Mutating a minibinder against a VOC domain-containing protein

The target is a VOC domain-containing protein from Actinomycetes.

Target sequence: MSSKMIFVNLPVTDLDRSKNFYEALGWKVNQDFTDQNAACIVIDDNICLMLLTREYFATFTKRPIADTVATAAAGYALSLGSAQEVDQLTEAAVAAGGREEVNEDKRSQEAEVGMHGRTFLDPDGHQWEPFWMDYPGAN

Starting binder sequence: MLSEEQRAKLRRMLEKVERMIEEGPDPDEAASLIEELRRAVKEFGDDEETRQVAFSLGIGIYRLQRDGDARSILKKVADIVRRLIEQ

Here is the predicted structure of the unmutated complex.
């Protein structure tokens, strides 16, 4: 049986800016399902990010759209293949206009258990947490 | 590369898509037709190109439920299938 797909719908204030941000991370844009209202970002075979203008996002819900610039709403943890990939992705995000949030105590604690994680915000404050785990016994 | 038989099957299905676009598509019928296309493409093989097309058709089914504009989604589906046929 096929595994599930996830479509994460994120409201954004500037669709072109956000599309460019995620392209700079090396994620592919599906042009067939990208238009003036939405950009379809394919992260992996079953993981899609749908960047939606705020006007378009509002057509699917009557609740107010969260203010992710001023408040935290969600963190998207993404496992990567190496500590170097975590650094490369995070540094690409900052270079593309995102912002890193650094917690040195957390980094020290993670290093003690063989984990390397970082945190960045996209231009609308959506939070990403790339990480890698070094599993003991890999030889 | 698709066989001539596989290309012919896709052309027949593409004609159904184009007819549905012209006649004013019903979202449920559109979803059924896109799923039929996706299943057919998956049966053709497991190479990168056919997997990418099948994946894109899955996005189309999702967008159909979200957008509600079946005509627009079917036009995108037609373009995807046409490009595969013309490979």

All structures and binding effects here are model predictions, and experiments might show something different.

Problem 1. In the binder's helix 4, Ile73 goes to Glu and Ile80 to Asn. The starting design, which serves as the parent sequence, has no reliable placement on the target, so their contacts are unknown. Is the variant predicted to bind worse?

Solution. Yes, it is worse, and both mutations are discarded. Its placement is also uncertain. Making two hydrophobic side chains polar may cost packing, either within the binder or against the target.

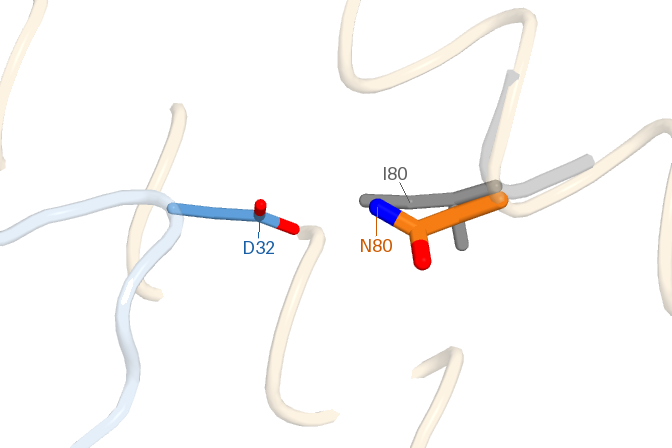
Ile80 to Asn near target Asp32, with the old binder overlaid on the new pose, the old side chain gray, the new one orange and the target blue. In every panel, a dashed line is a polar contact in that particular model; the text follows the consensus of the predictions, so the two can differ.

Problem 2. Binder Arg51 in helix 3 goes to Glu, and Lys76 in helix 4 to Phe. Neither has known contacts. Would the pair be worth keeping?

Solution. No, predicted binding declines. No dependable pose emerges to explain why. Both mutations remove a positive charge, but their effects cannot be separated.

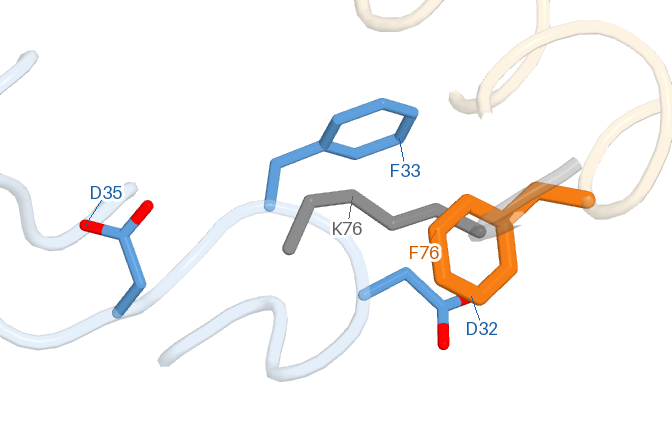
Lys76 to Phe beside target Asp32, Phe33 and Asp35.

Problem 3. Binder Arg66 in helix 3 goes to Tyr, and Lys76 to Gln, again with no known contacts. Does the variant retain, exceed or fall short of the parent sequence's binding?

Solution. It falls short in the prediction and is dropped. Its docking remains unresolved. Lys76 is replaced both here and in step 2, which hints that the lysine is useful without proving it.

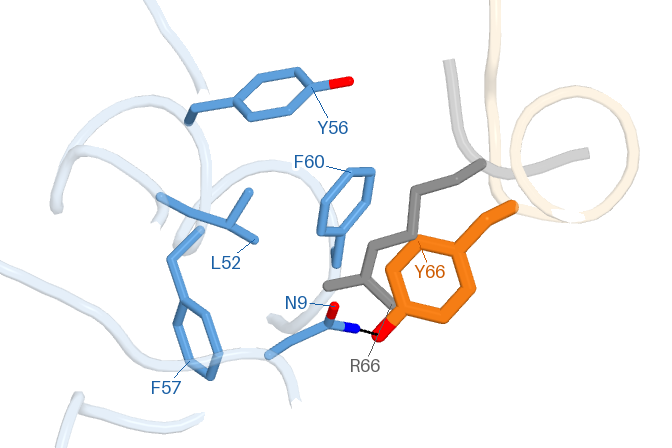
Arg66 to Tyr among target Asn9, Leu52, Tyr56 and Phe60.

Problem 4. Binder Tyr62 in helix 3 and Lys76, whose partners are undetermined, both go to Phe. Would this make the binder better?

Solution. Probably not; modelled binding looks worse, and the parent sequence stays. With no trustworthy pose, either the lost hydroxyl or the replaced lysine could be responsible.

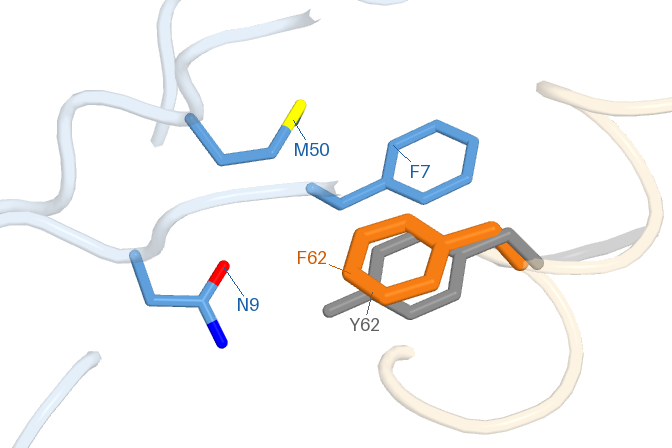
Tyr62 to Phe near target Phe7, Asn9 and Met50.

Problem 5. In binder helix 3, Phe55 goes to His and Ser56 to Ala. Neither can be assigned a target partner. Does this leave binding intact?

Solution. Yes, predicted binding is essentially untouched, and the pair is not adopted. The binder still has no clear position, so contacts offer no explanation.

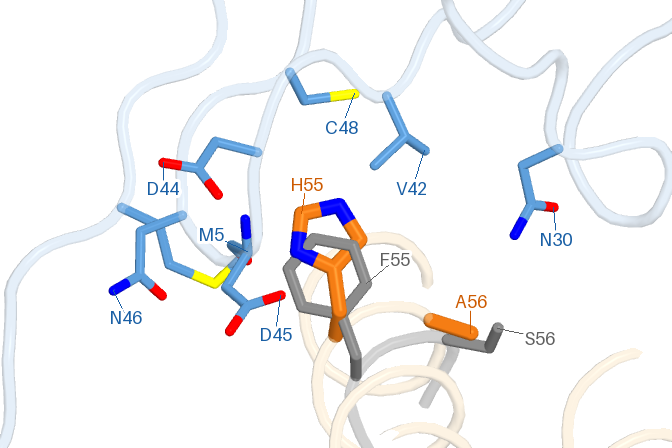
Phe55 to His and Ser56 to Ala, with target Met5, Asn30, Val42 and Asp45.

Problem 6. Binder Arg66, its contacts unknown, goes to Leu alone. Is this variant worse at binding than the parent sequence?

Solution. No, it is predicted to be about equivalent, and Arg66 stays. The variant can be placed on the target, with Leu66 against target Phe60. Leucine suits an aromatic neighbor, but the contact brings no evident advantage.

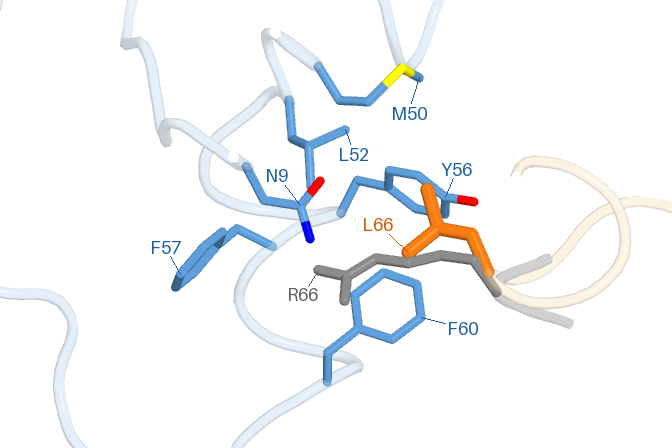
Arg66 to Leu among target Asn9, Met50, Tyr56 and Phe60.

Problem 7. In binder helix 3, Phe55 goes to Tyr and Arg63 to Gln. What they touch in the parent sequence is unclear. Would these mutations be worth keeping?

Solution. Not especially; computed binding barely changes, and they are left behind. The pose is uncertain. As in step 5, a pair that puts a different ring at position 55 makes little difference.

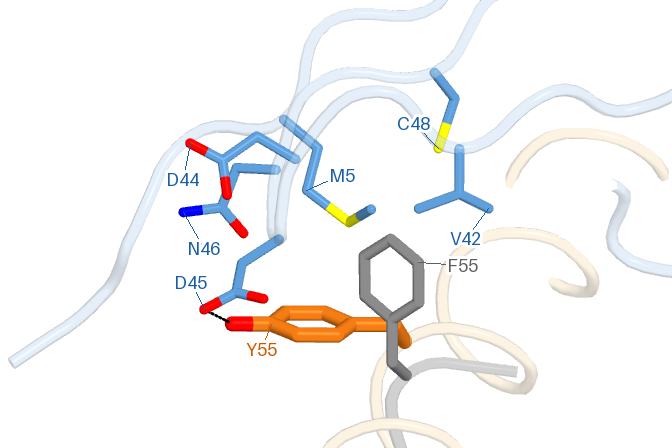
Phe55 to Tyr near target Met5, Val42, Asp45 and Cys48.

Problem 8. Binder Arg51 goes to Lys and Arg63 to Phe, both in helix 3 and without established partners. Does the variant retain, exceed or fall short of the parent sequence's binding?

Solution. It roughly retains the predicted binding and is not carried forward. Lysine preserves the charge at position 51, but without a reliable pose the tolerance for Phe63 goes unexplained.

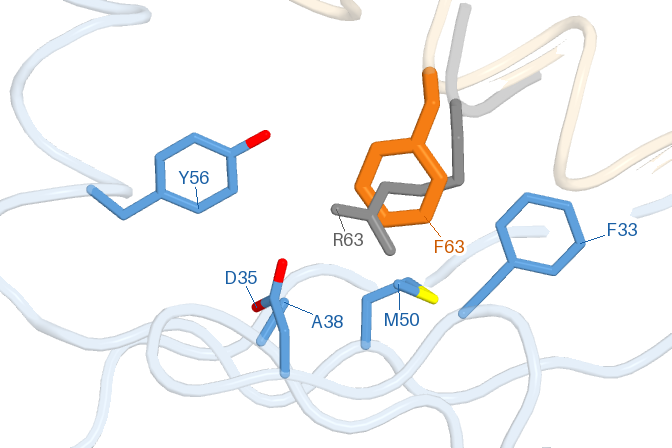
Arg63 to Phe beside target Phe33, Asp35, Met50 and Tyr56.

Problem 9. Binder Arg66 goes to Gln, and Ser72 in helix 4 to Tyr. Neither has defined contacts. Would this make the binder better?

Solution. Probably, yes. Predicted binding improves, and this becomes the parent sequence. In a now well-defined pose, Gln66 hydrogen bonds to target Asn9, and Tyr72 to target Asp35. An amide pairs well with another amide, and tyrosine carries its hydroxyl farther than serine does. Either bond, or both, may help anchor the binder.

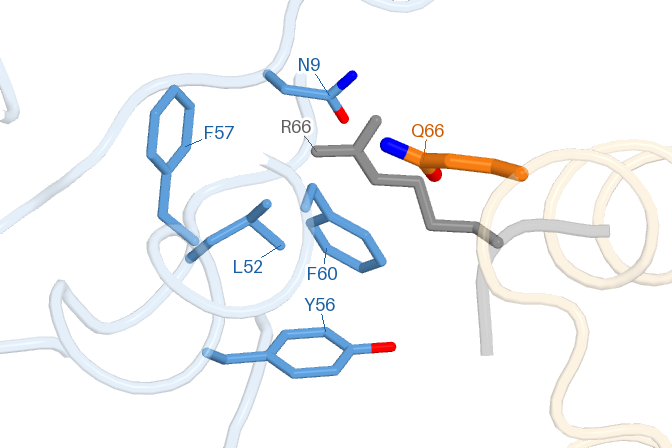
Arg66 to Gln among target Asn9, Leu52, Tyr56 and Phe60.

Problem 10. Binder Tyr62, which rests against target Phe7 and hydrogen bonds to target Asn9, goes to His. Does this leave binding intact?

Solution. Yes, and it improves predicted binding, so His62 joins the parent sequence. It keeps the contact with target Phe7 but not the hydrogen bond. The smaller ring may fit better against the target's strands, though the contacts alone do not explain the gain.

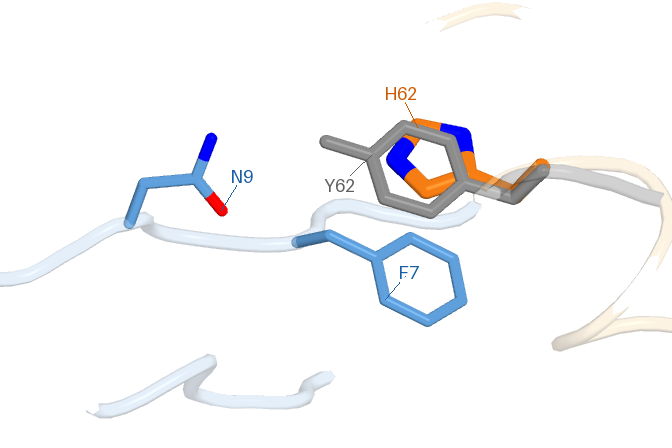
Tyr62 to His beside target Phe7 and Asn9.

Problem 11. Binder Phe55, which lies against target Met5, Val42, Asp45 and Cys48, goes to Thr. The binder's terminal Gln87, with no lasting target contact, goes to Ser. Is the variant worse at binding than the parent sequence?

Solution. No, it is predicted to be far better, and both mutations are kept. Thr55 touches target Val42 and Asp45 and hydrogen bonds to the latter's backbone, while Ser87 finds no stable partner. The binder shifts, so that its Arg51 forms a salt bridge with target Asp45 and its Ile59 meets target Cys40. Binder Ser56 loses its hydrogen bond and packing with target Asp32, and binder Arg63 its hydrogen bond to target Tyr56.

A small polar side chain may let helix 3 settle in a way that the rings of Phe, His and Tyr do not. Position 55 is the likelier cause, although it is not tested alone.

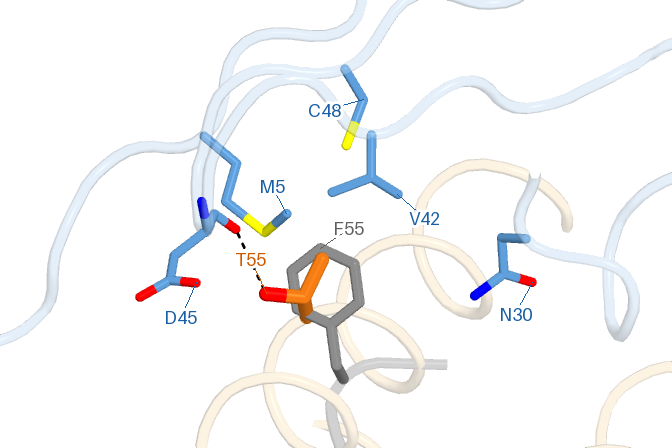
Phe55 to Thr with target Met5, Asn30, Val42, Asp45 and Cys48.

Problem 12. Binder Asp67 in helix 3, which grazes target Tyr56, goes to Thr. Binder Ile80, which sits against target Asp32 and Phe33, goes to Val. Would the pair be worth keeping?

Solution. Yes, modelled binding improves, and both enter the parent sequence. Thr67 still only grazes target Tyr56, while Val80 keeps target Asp32 and leaves Phe33. Binder Val77 now meets that ring, and the bond from binder Tyr72 to target Asp35, seen in step 9, reappears. The shorter valine may seat helix 4 better, or losing a negative charge may help against this acidic surface.

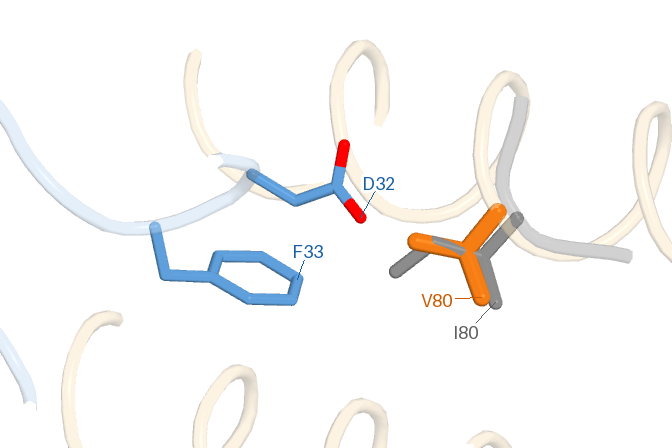
Ile80 to Val beside target Asp32 and Phe33.

Problem 13. Binder Thr55, which touches target Val42 and bonds to the backbone of target Asp45, goes to Ile. Gly58 in the same binder helix, in faint contact with target Met5 and Phe7, goes to Trp. Does the variant retain, exceed or fall short of the parent sequence's binding?

Solution. Its predicted binding falls short, so it is set aside. Ile55 still touches target Val42 and Asp45 but has no hydroxyl for the backbone bond. Trp58 lies against target Ser3 and Met5. Binder Glu48 gains a salt bridge to target Lys28, and binder Ser56 a hydrogen bond to target Asp32. The missing hydroxyl, the tryptophan's bulk, or both may outweigh these additions.

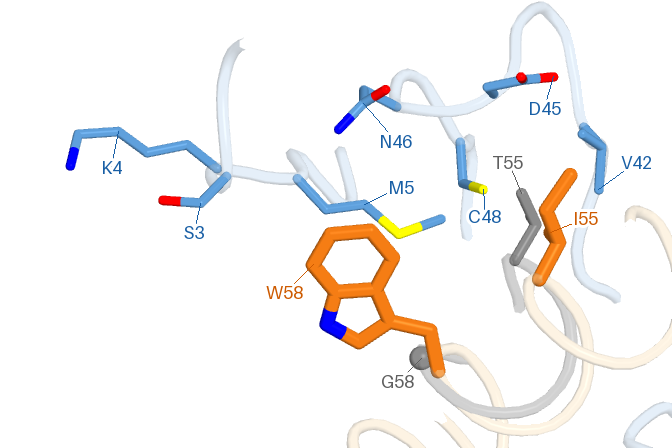
Thr55 to Ile and Gly58 to Trp, with target Ser3, Met5, Val42 and Asp45.

Problem 14. Binder Arg51, salt-bridged to target Asp45, goes to Glu. Binder Val80, resting on target Asp32, goes to Ala. Would this make the binder better?

Solution. Probably not; it looks far worse in the prediction and is rejected. Glu51 puts a negative charge beside target Asp45, and Ala80 scarcely reaches target Asp32. Binder Val77 loses target Phe33, although binder Ser56 gains a hydrogen bond to target Asp32. Charge repulsion is a likely cause, consistent with step 2, but thinner packing along helix 4 may share the blame.

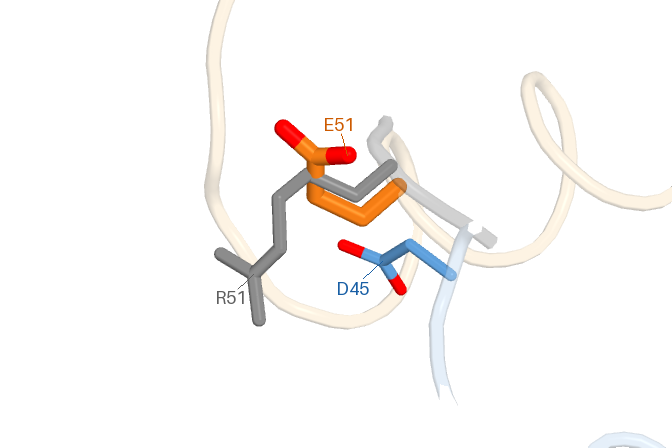
Arg51 to Glu beside target Asp45.

Problem 15. Binder Met20 in helix 1 goes to Leu, and Asp47 in a loop to Ser. Neither keeps up any contact with the target. Does this leave binding intact?

Solution. Yes, computed binding is essentially the same, and the parent sequence stands. The new residues do not engage the target either, which probably explains why.

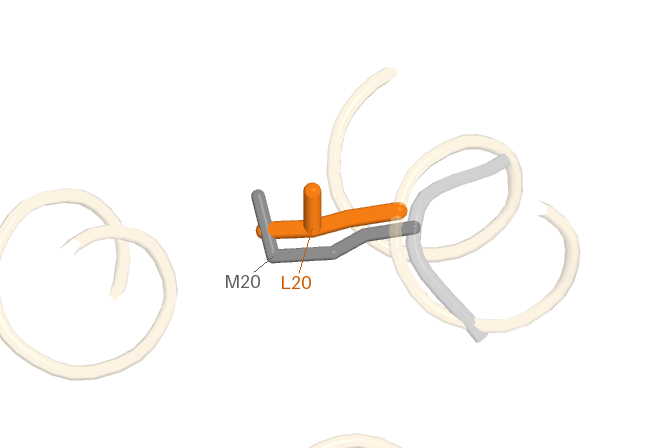
Met20 to Leu, with no target residue near enough to show.

Problem 16. Binder Gln52 in helix 3, which brushes target Lys28, goes to Glu. Binder Glu86 in helix 4, with no regular target partner, goes to Ala. Is the variant worse at binding than the parent sequence?

Solution. No, it is modelled as about equivalent, and it is not adopted. Binder Glu52 and Glu48 both form salt bridges with target Lys28, while Ala86 remains unengaged. Such bridges may repay little more than the cost of drawing their charges out of water.

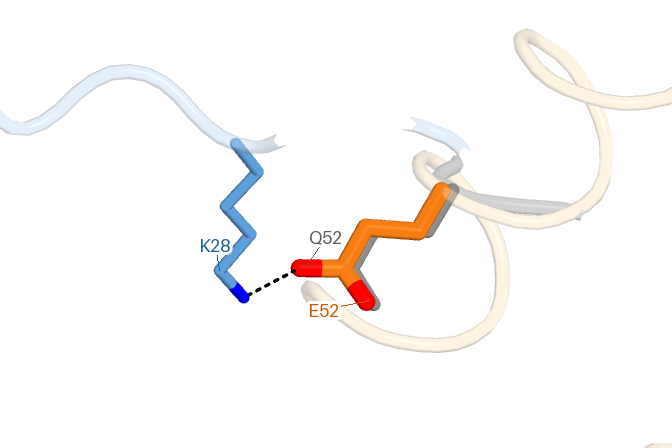
Gln52 to Glu beside target Lys28.

Problem 17. Binder Met20 goes to Leu, and Leu33 in helix 2 to Ile. Neither consistently touches the target. Would these mutations be worth keeping?

Solution. Not especially; predicted binding barely changes, and they are left out. Both are conservative hydrophobic swaps that add no lasting target contact, so they probably leave the interface as it is.

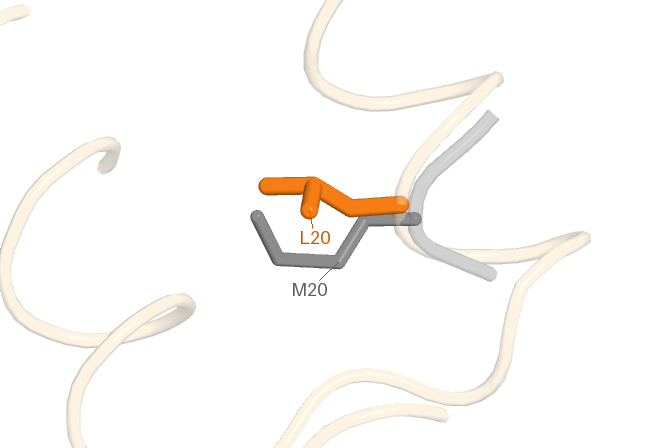
Met20 to Leu, with no target residue within drawing range.

The best design overall comes from step 12 and is predicted to bind far better than the start, with a confidently modelled interface. It carries Phe55 to Thr, Tyr62 to His, Arg66 to Gln, Asp67 to Thr, Ser72 to Tyr, Ile80 to Val and Gln87 to Ser.

Final binder sequence: MLSEEQRAKLRRMLEKVERMIEEGPDPDEAASLIEELRRAVKEFGDDEETRQVATSLGIGIHRLQQTGDARYILKKVADVVRRLIES

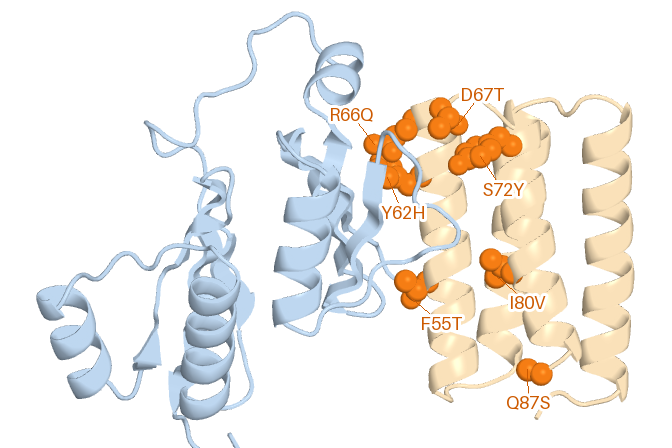
The whole final complex, with the target pale blue, the binder pale orange and the side chains that differ from the start as orange spheres.

The predictions favor a binder that covers the target's hydrophobic residues with helices 3 and 4. Binder Ile59 is central, touching target Phe7, Asn30, Phe33, Cys40 and Cys48. Histidine is preferred to tyrosine at binder position 62, against target Phe7 and Met50. Target Phe33 is also surrounded by binder Ile73 and Val77 and the long side chains of Arg63 and Lys76, while binder Val80 rests on target Asp32.

Around this patch, the predictions favor positive charges and hydrogen-bonding groups. Binder Arg51, Arg63 and Arg83 pair with target Asp45, Asp35 and Asp32, respectively. The small hydroxyl-bearing Thr55 bonds to the backbone of target Asp45, and binder Ser56, Gln66 and Tyr72 bond to target Asn30, Asn9 and Asp35, in that order.

The predictions argue against an acid at binder position 51, a ring or a purely hydrophobic side chain at 55, great bulk at 58, replacing Lys76, polar residues at 73 and 80, and shrinking 80 to alanine. Each of these cautions rests on paired mutations and is therefore tentative. Extra salt bridges to target Lys28 and mild swaps away from the interface are expected to add little.